# Reshaping a nanobody against Ras guanine nucleotide exchange factor Q

The starting design is a 126-residue nanobody that sits against a mostly helical surface on the N-terminal Ras-GEF domain of Ras guanine nucleotide exchange factor Q, from *Dictyostelium discoideum*. Nothing here is measured: both structures and binding outcomes are computational predictions.

Target sequence: DKDEVIAGERDKIIGLFTDISKVTGTQFLEEFLFTYHYYMTSVDLLENLKGRFNNPLMDQAAQSISILEENHDKVKIEQLSTHIRLRVINVIKKWIENHGYAFATDINLYQMLVDFIDGDVMSFSQRWGQYLKKAINDSG

Starting nanobody: QVQLVETGGGLVQPGGSLRLSCTASGFTISYNNMNWVRQAPGKGLEWLSGIYGYFGDIYYADSVKGRFTISRDNAKNTLYLQMNSLQPDDTAVYFCAKGRYEDNLPTTDLGEMAYWGQGTQVTVSS

Backbone model:
Amino acid sequence: DKDEVIAGERDKIIGLFTDISKVTGTQFLEEFLFTYHYYMTSVDLLENLKGRFNNPLMDQAAQSISILEENHDKVKIEQLSTHIRLRVINVIKKWIENHGYAFATDINLYQMLVDFIDGDVMSFSQRWGQYLKKAINDSG
Amino acid sequence: QVQLVETGGGLVQPGGSLRLSCTASGFTISYNNMNWVRQAPGKGLEWLSGIYGYFGDIYYADSVKGRFTISRDNAKNTLYLQMNSLQPDDTAVYFCAKGRYEDNLPTTDLGEMAYWGQGTQVTVSS
Repeated sequence: DKDEVIAGERDKIIGLFTDISKVTGTQFLEEFLFTYHYYMTSVDLLENLKGRFNNPLMDQAAQSISILEENHDKVKIEQLSTHIRLRVINVIKKWIENHGYAFATDINLYQMLVDFIDGDVMSFSQRWGQYLKKAINDSG
Repeated sequence: QVQLVETGGGLVQPGGSLRLSCTASGFTISYNNMNWVRQAPGKGLEWLSGIYGYFGDIYYADSVKGRFTISRDNAKNTLYLQMNSLQPDDTAVYFCAKGRYEDNLPTTDLGEMAYWGQGTQVTVSS
């Protein structure tokens, strides 16, 4: 099914930007943000980013998490979740700052982003929540 | 214990180039906000460039954009500043600095830089 194949590719693409085992260059992220409409809608992208933010240790990391837990590395597990959340925030930041026209032209998408920033992001990091709130207001 | 050691300074003629190195110990540079800052004789501190967190976003001050290049080697835990087209007003002590937070948030606020090296002198003179 074409929609299932496209969804699988979206999951792999989001994983590239948020997986701590990969170093994805700034150029690749910027190219993705110019071209993501071939793969998903803006709402799809935001929902996938929110999903990764709220479940940063998704299935592809499960075996690694189990090994860390067996070695009593709970501090590293929390650090891994934090790093993944920060990577999601970085994608959001680049989207707002360099590709913000999507939010200027789609009020529903804009409101979804503001809700995410004021809720989940602010709860995770007040500094990042305030930064992104200012960034979206400045780009408007 | 956190340590930052700058090397690579020296005397260079106008138009010349230098590469500064900053070797870090006690923490991993790839998860941290790393910055270059300079202090010219009789002047305050001037932020020059930063590379921030795991994604390694890079920013430059307008005064050095196009002439200076920040980079890092995570395997050597070392930050670099390649300085090209040096001018006499680039004469300064150059510091590398580690940000206070491991949150990838870009900042030019010197008050958020918790650890500093001792600096390396760069002199641009004919």

Numbering runs sequentially along each chain, without an antibody scheme. In the binder's CDR1 loop, Y31 rests on target H83. In CDR2, Y54 and F55 lie against target R87 and its surroundings, D57 pairs with target K93 and K94, and Y59 hydrogen-bonds to that same K93. CDR3 gathers Y101, D103, L105, P106 and E112 around target R127, W128 and Y131.

Each mutant changes the binder and is compared with the parent, the best design so far.

## 1. D103->I + L105->W

Binder D103 forms a salt bridge with target R127 and a backbone hydrogen bond to W128, while binder L105 rests on both and on target Y131. With these changes, the binder is expected to bind less tightly.

No reliable pose emerges. The lost charge or tryptophan's bulk could be responsible.

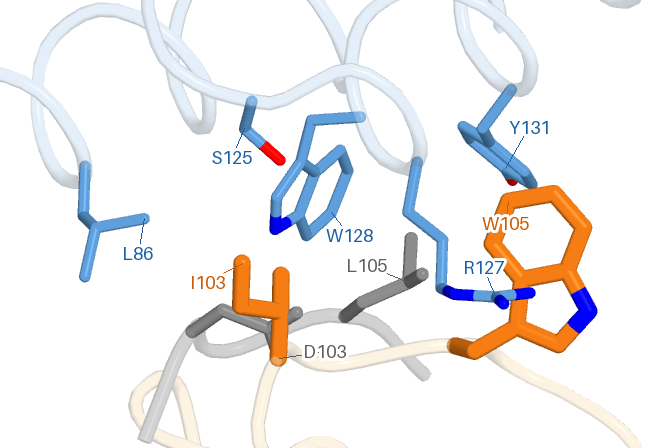
D103->I + L105->W near target R127, W128 and Y131, with old side chains gray, new ones orange and target residues blue. These views use one predicted model apiece and draw its polar contacts as dashes; some don't hold up in repeat predictions, and the text doesn't count them.

## 2. D57->Q

Binder D57 makes salt bridges with target K93 and K94. If D57->Q is tested, it should come out behind the parent.

The mutant's placement is uncertain. Glutamine is longer and uncharged, so this parent may depend on those salt bridges.

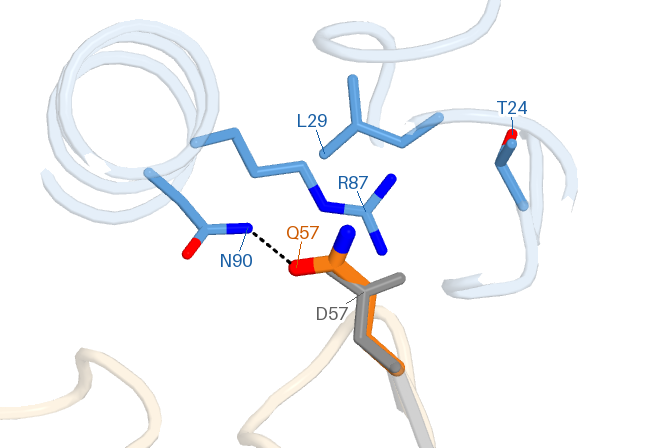
D57->Q near target T24, L29, R87 and N90, with the old binder laid onto the new pose.

## 3. Y54->Q

Binder Y54 hydrogen-bonds to the backbone of target K22 and leans on V23 and R87. For the Y54->Q variant, predicted binding deteriorates.

The new contacts cannot be trusted, but flexible glutamine may be a poor substitute for a broad aromatic ring.

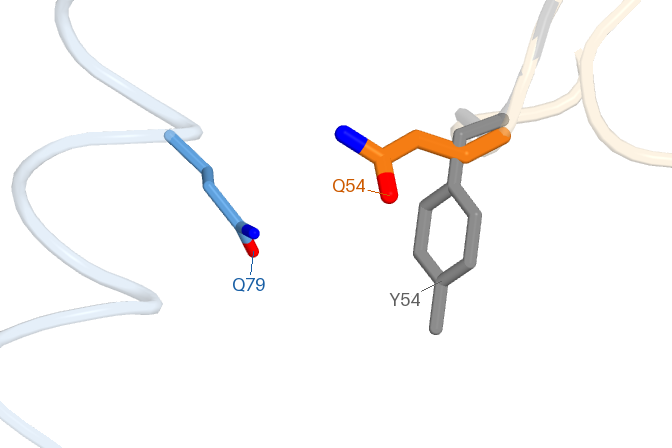
Y54->Q near target Q79, with the old binder laid onto the new pose.

## 4. Y31->L + F55->W

Binder Y31 touches target H83, and binder F55 lies against target F17, L29, R87 and N90. With both changes, the binder is expected to bind about as tightly, so the parent stays.

The pose is unresolved. Both positions keep sizeable hydrophobic side chains, which may explain the tolerance, though opposing effects could also cancel.

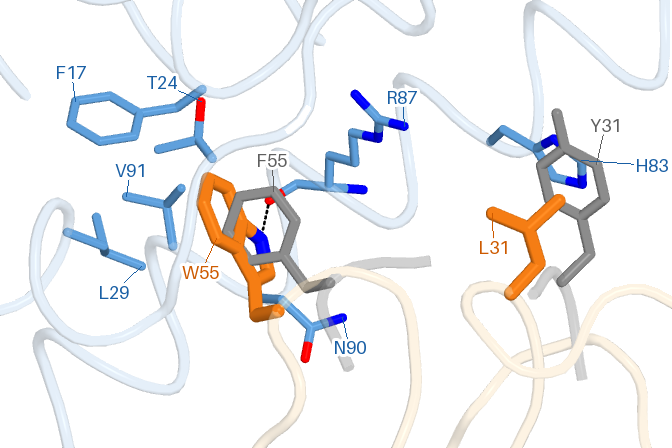
Y31->L + F55->W near target F17, L29, H83, R87 and N90.

## 5. F55->S + Y101->E

Binder F55 covers the patch around target L29 and R87, while binder Y101 rests on target R127. If tested, this pair should fall behind the parent.

There is no dependable pose. Glutamate could in principle pair with arginine, but removing both rings probably sacrifices useful packing.

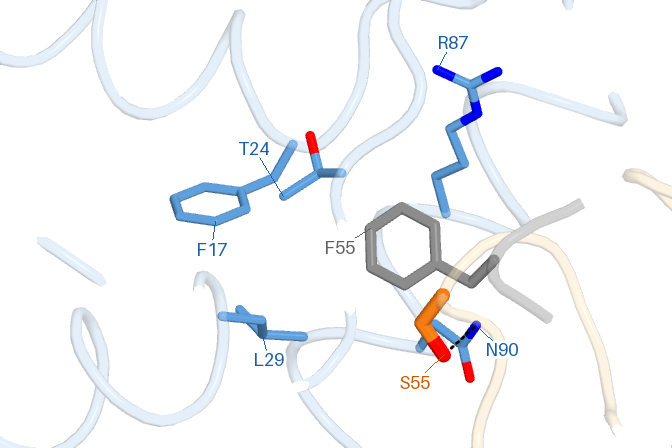
F55->S near target F17, T24, L29, R87 and N90.

## 6. L105->V

Binder L105 nestles against target R127, W128 and Y131. For the L105->V variant, predicted binding improves slightly, making it the new parent.

Valine keeps the same partners, while binder Y54 loses its packing against target R87. A shorter, less flexible hydrophobic side chain may fit here a little more easily.

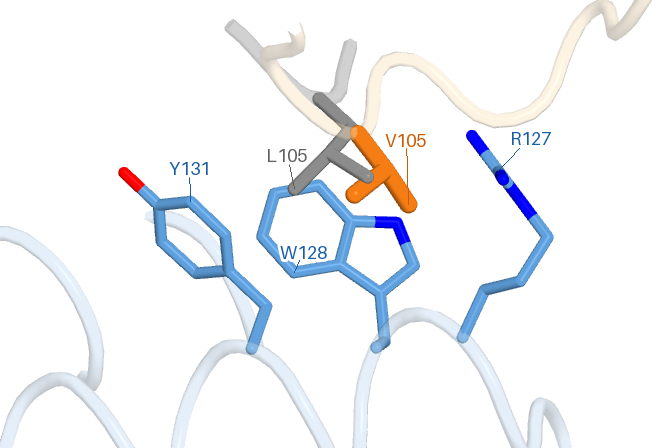
L105->V beside target R127, W128 and Y131.

## 7. N104->G

Binder N104 only grazes target L86 and W128. With N104->G, the binder is expected to bind more tightly, and the change is carried forward.

Glycine just brushes target W128, and binder Y54 now meets target H83. The contacts explain little, but glycine's small size and backbone freedom may help CDR3 settle.

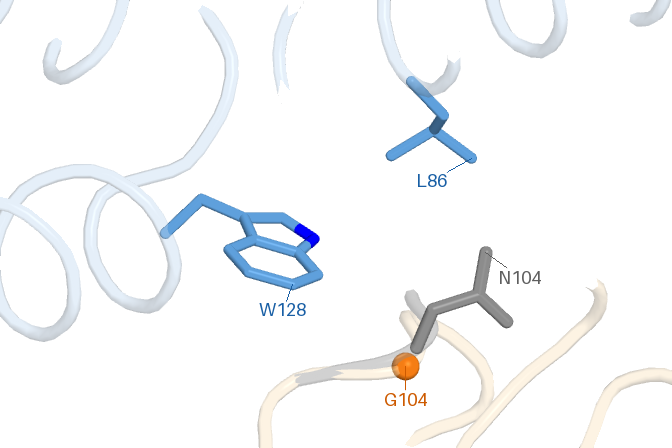
N104->G beside target L86 and W128.

## 8. Y101->F + V105->R

Binder Y101 and V105 both touch target R127, with the valine also reaching target W128 and Y131. In a test, this mutant should trail the parent.

Both replacements keep those partners, but binder R105 brings a positive charge close to target R127. Elsewhere, binder Y31 gains a hydrogen bond to target R87, and binder Y54 trades packing on target H83 for hydrogen bonds to the K22 and T24 backbone. Binder F55 loses contact with target L86 and R87. Charge repulsion is a plausible cause, though neither change is tested alone.

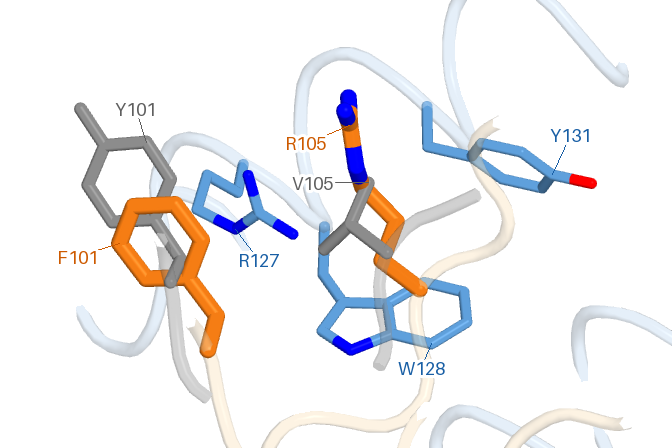
Y101->F + V105->R beside target R127, W128 and Y131.

## 9. D103->Y + P106->V

Binder D103 holds target R127 by a salt bridge and W128 by a backbone hydrogen bond, and binder P106 lies on target W128 and Y131. For this variant, predicted binding deteriorates sharply.

No trustworthy pose results. The pair removes both a complementary charge and proline's rigidity, and either loss might unsettle CDR3.

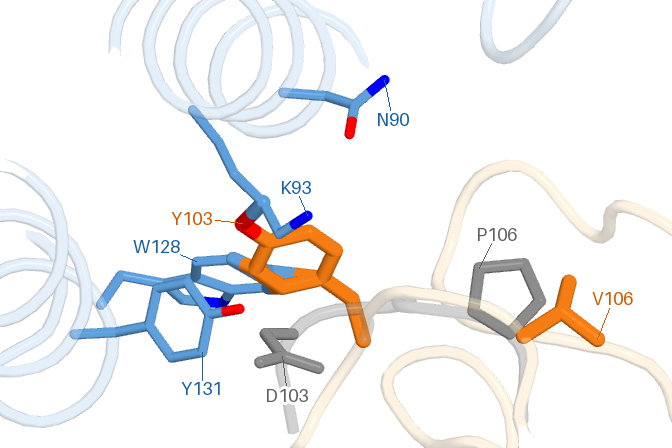
D103->Y + P106->V near target N90, K93, W128 and Y131, with the old binder laid onto the new pose.

## 10. F55->L + D57->N

In the current parent, F55 rests on target L86, R87 and N90, while binder D57 pairs with target K93 and K94. With these changes, the binder is expected to bind slightly more tightly, and both are kept.

Leucine retains phenylalanine's partners, and asparagine replaces the salt bridges with a hydrogen bond to target N90. Binder D103 also gains packing against target R127. The lysine salt bridges therefore seem dispensable in this setting, although neither change can take the credit alone.

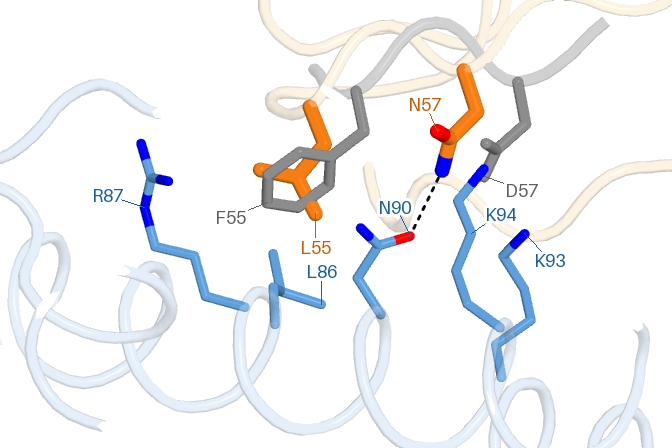
F55->L + D57->N beside target L86, R87, N90, K93 and K94.

## 11. T107->S + G111->S

Neither T107 nor G111 in the binder makes steady contact with the target. For this variant, predicted binding improves, and it becomes the parent.

The serines make no lasting contact either, so the interface offers no direct explanation. An effect on the shape of CDR3 is possible.

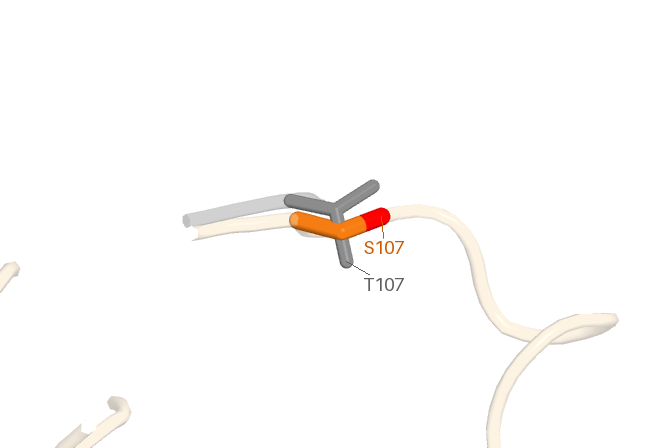
T107->S, with no target residue close enough to draw.

## 12. G104->I

Binder G104 makes only glancing contact with target W128. With G104->I, the binder is expected to bind far less tightly.

Its position becomes uncertain. Since glycine also outperforms asparagine here, the loop probably has little room, or needs a bend that branched isoleucine resists.

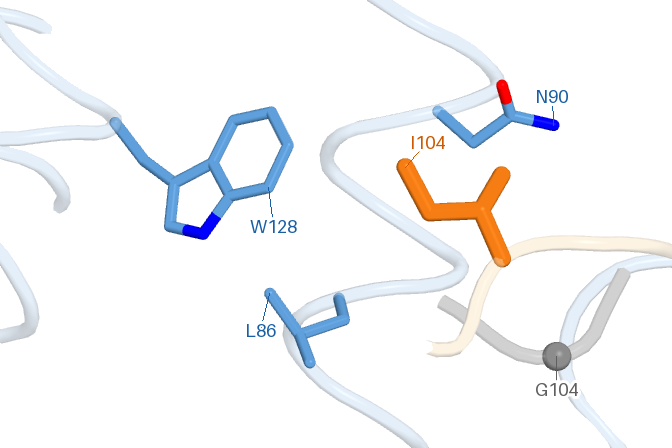
G104->I near target L86, N90 and W128, with the old binder laid onto the new pose.

## 13. N57->Q

Binder N57 hydrogen-bonds to target N90. If N57->Q is tested, it should come out roughly level with the parent, which is retained.

Glutamine bonds to both N90 and K94 on the target, but binder L55 loses touch with target L86, perhaps offsetting the gain. Glutamine is a setback in mutant 2, where it replaces a charge in a different parent, so its effect seems to depend on context.

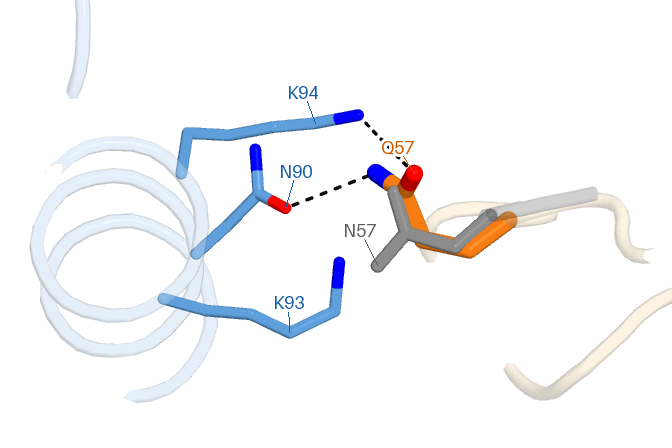
N57->Q beside target N90, K93 and K94.

## 14. L55->R + V105->G

Binder L55 now touches target L86, R87, N90 and W128, and binder V105 sits on target R127, W128 and Y131. For this variant, predicted binding falls steeply.

No convincing pose is found. Arginine may be repelled by target R87, while glycine gives up valine's packing surface; either or both could matter.

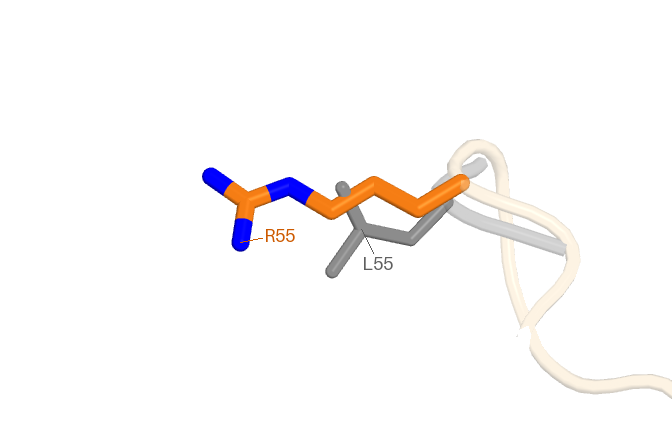
L55->R, with the old binder laid onto the new pose and no target residue close enough to draw.

## 15. N57->Y

Binder N57 offers its small amide for a hydrogen bond with target N90. With N57->Y, the binder is expected to bind much less tightly, so the parent stands.

The pose is unreliable, but tyrosine's ring is plausibly too bulky for a site that accommodates aspartate, asparagine and, in this parent, glutamine.

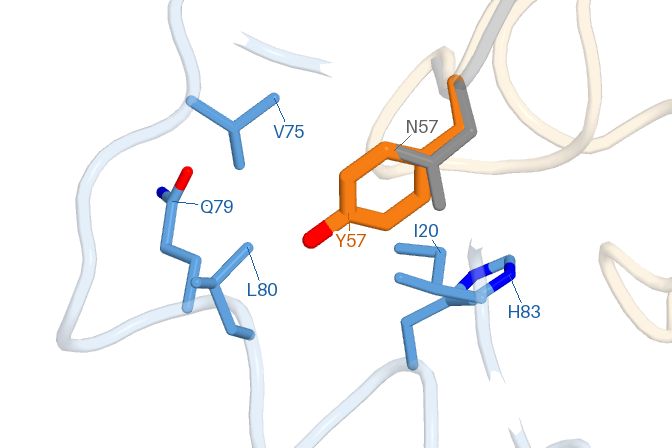
N57->Y near target I20, V75, Q79, L80 and H83, with the old binder laid onto the new pose.

## What this target wants

The best design is mutant 11, carrying F55->L + D57->N + N104->G + L105->V + T107->S + G111->S. It is predicted to bind far better than the start, with moderate confidence in the modelled interface.

Final nanobody: QVQLVETGGGLVQPGGSLRLSCTASGFTISYNNMNWVRQAPGKGLEWLSGIYGYLGNIYYADSVKGRFTISRDNAKNTLYLQMNSLQPDDTAVYFCAKGRYEDGVPSTDLSEMAYWGQGTQVTVSS

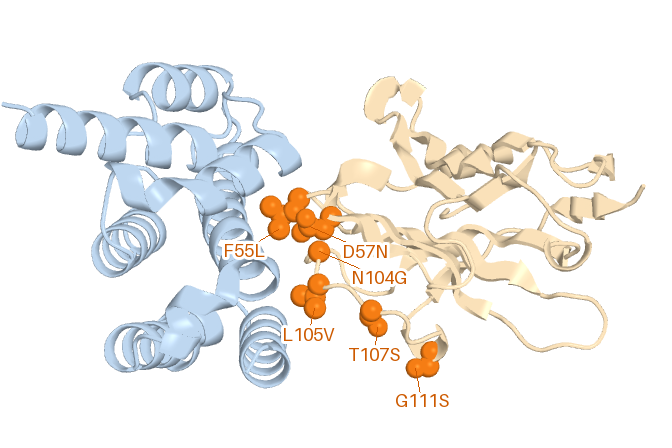
The final complex, with the target pale blue, the binder pale orange and side chains that differ from the start as orange spheres.

The predictions favor a CDR3 that meets target R127 with the acidic D103 and E112 and an aromatic ring at binder position 101. Compact, nonpolar binder residues V105 and P106 cover target W128 and Y131. Glycine is preferred at binder position 104, and serines at 107 and 111 help as a pair, apparently indirectly.

In CDR2, the favored combination is hydrophobic L55 against target L86, R87, N90 and W128, with an amide at binder position 57 bonding to target N90. Binder tyrosines complete the interface: Y31 on target H83, Y54 on target H83 and R87, and Y59 on target K93. The roles of binder Y59 and E112 rest on modelled contacts alone, since neither is ever changed.

The predictions argue most directly against bulk at binder positions 104 and 57, and against swapping the ring at 54 for glutamine. Paired changes also caution against losing the acid at 103, stripping away packing at 55 or 105, or placing positive charge beside the target's arginines.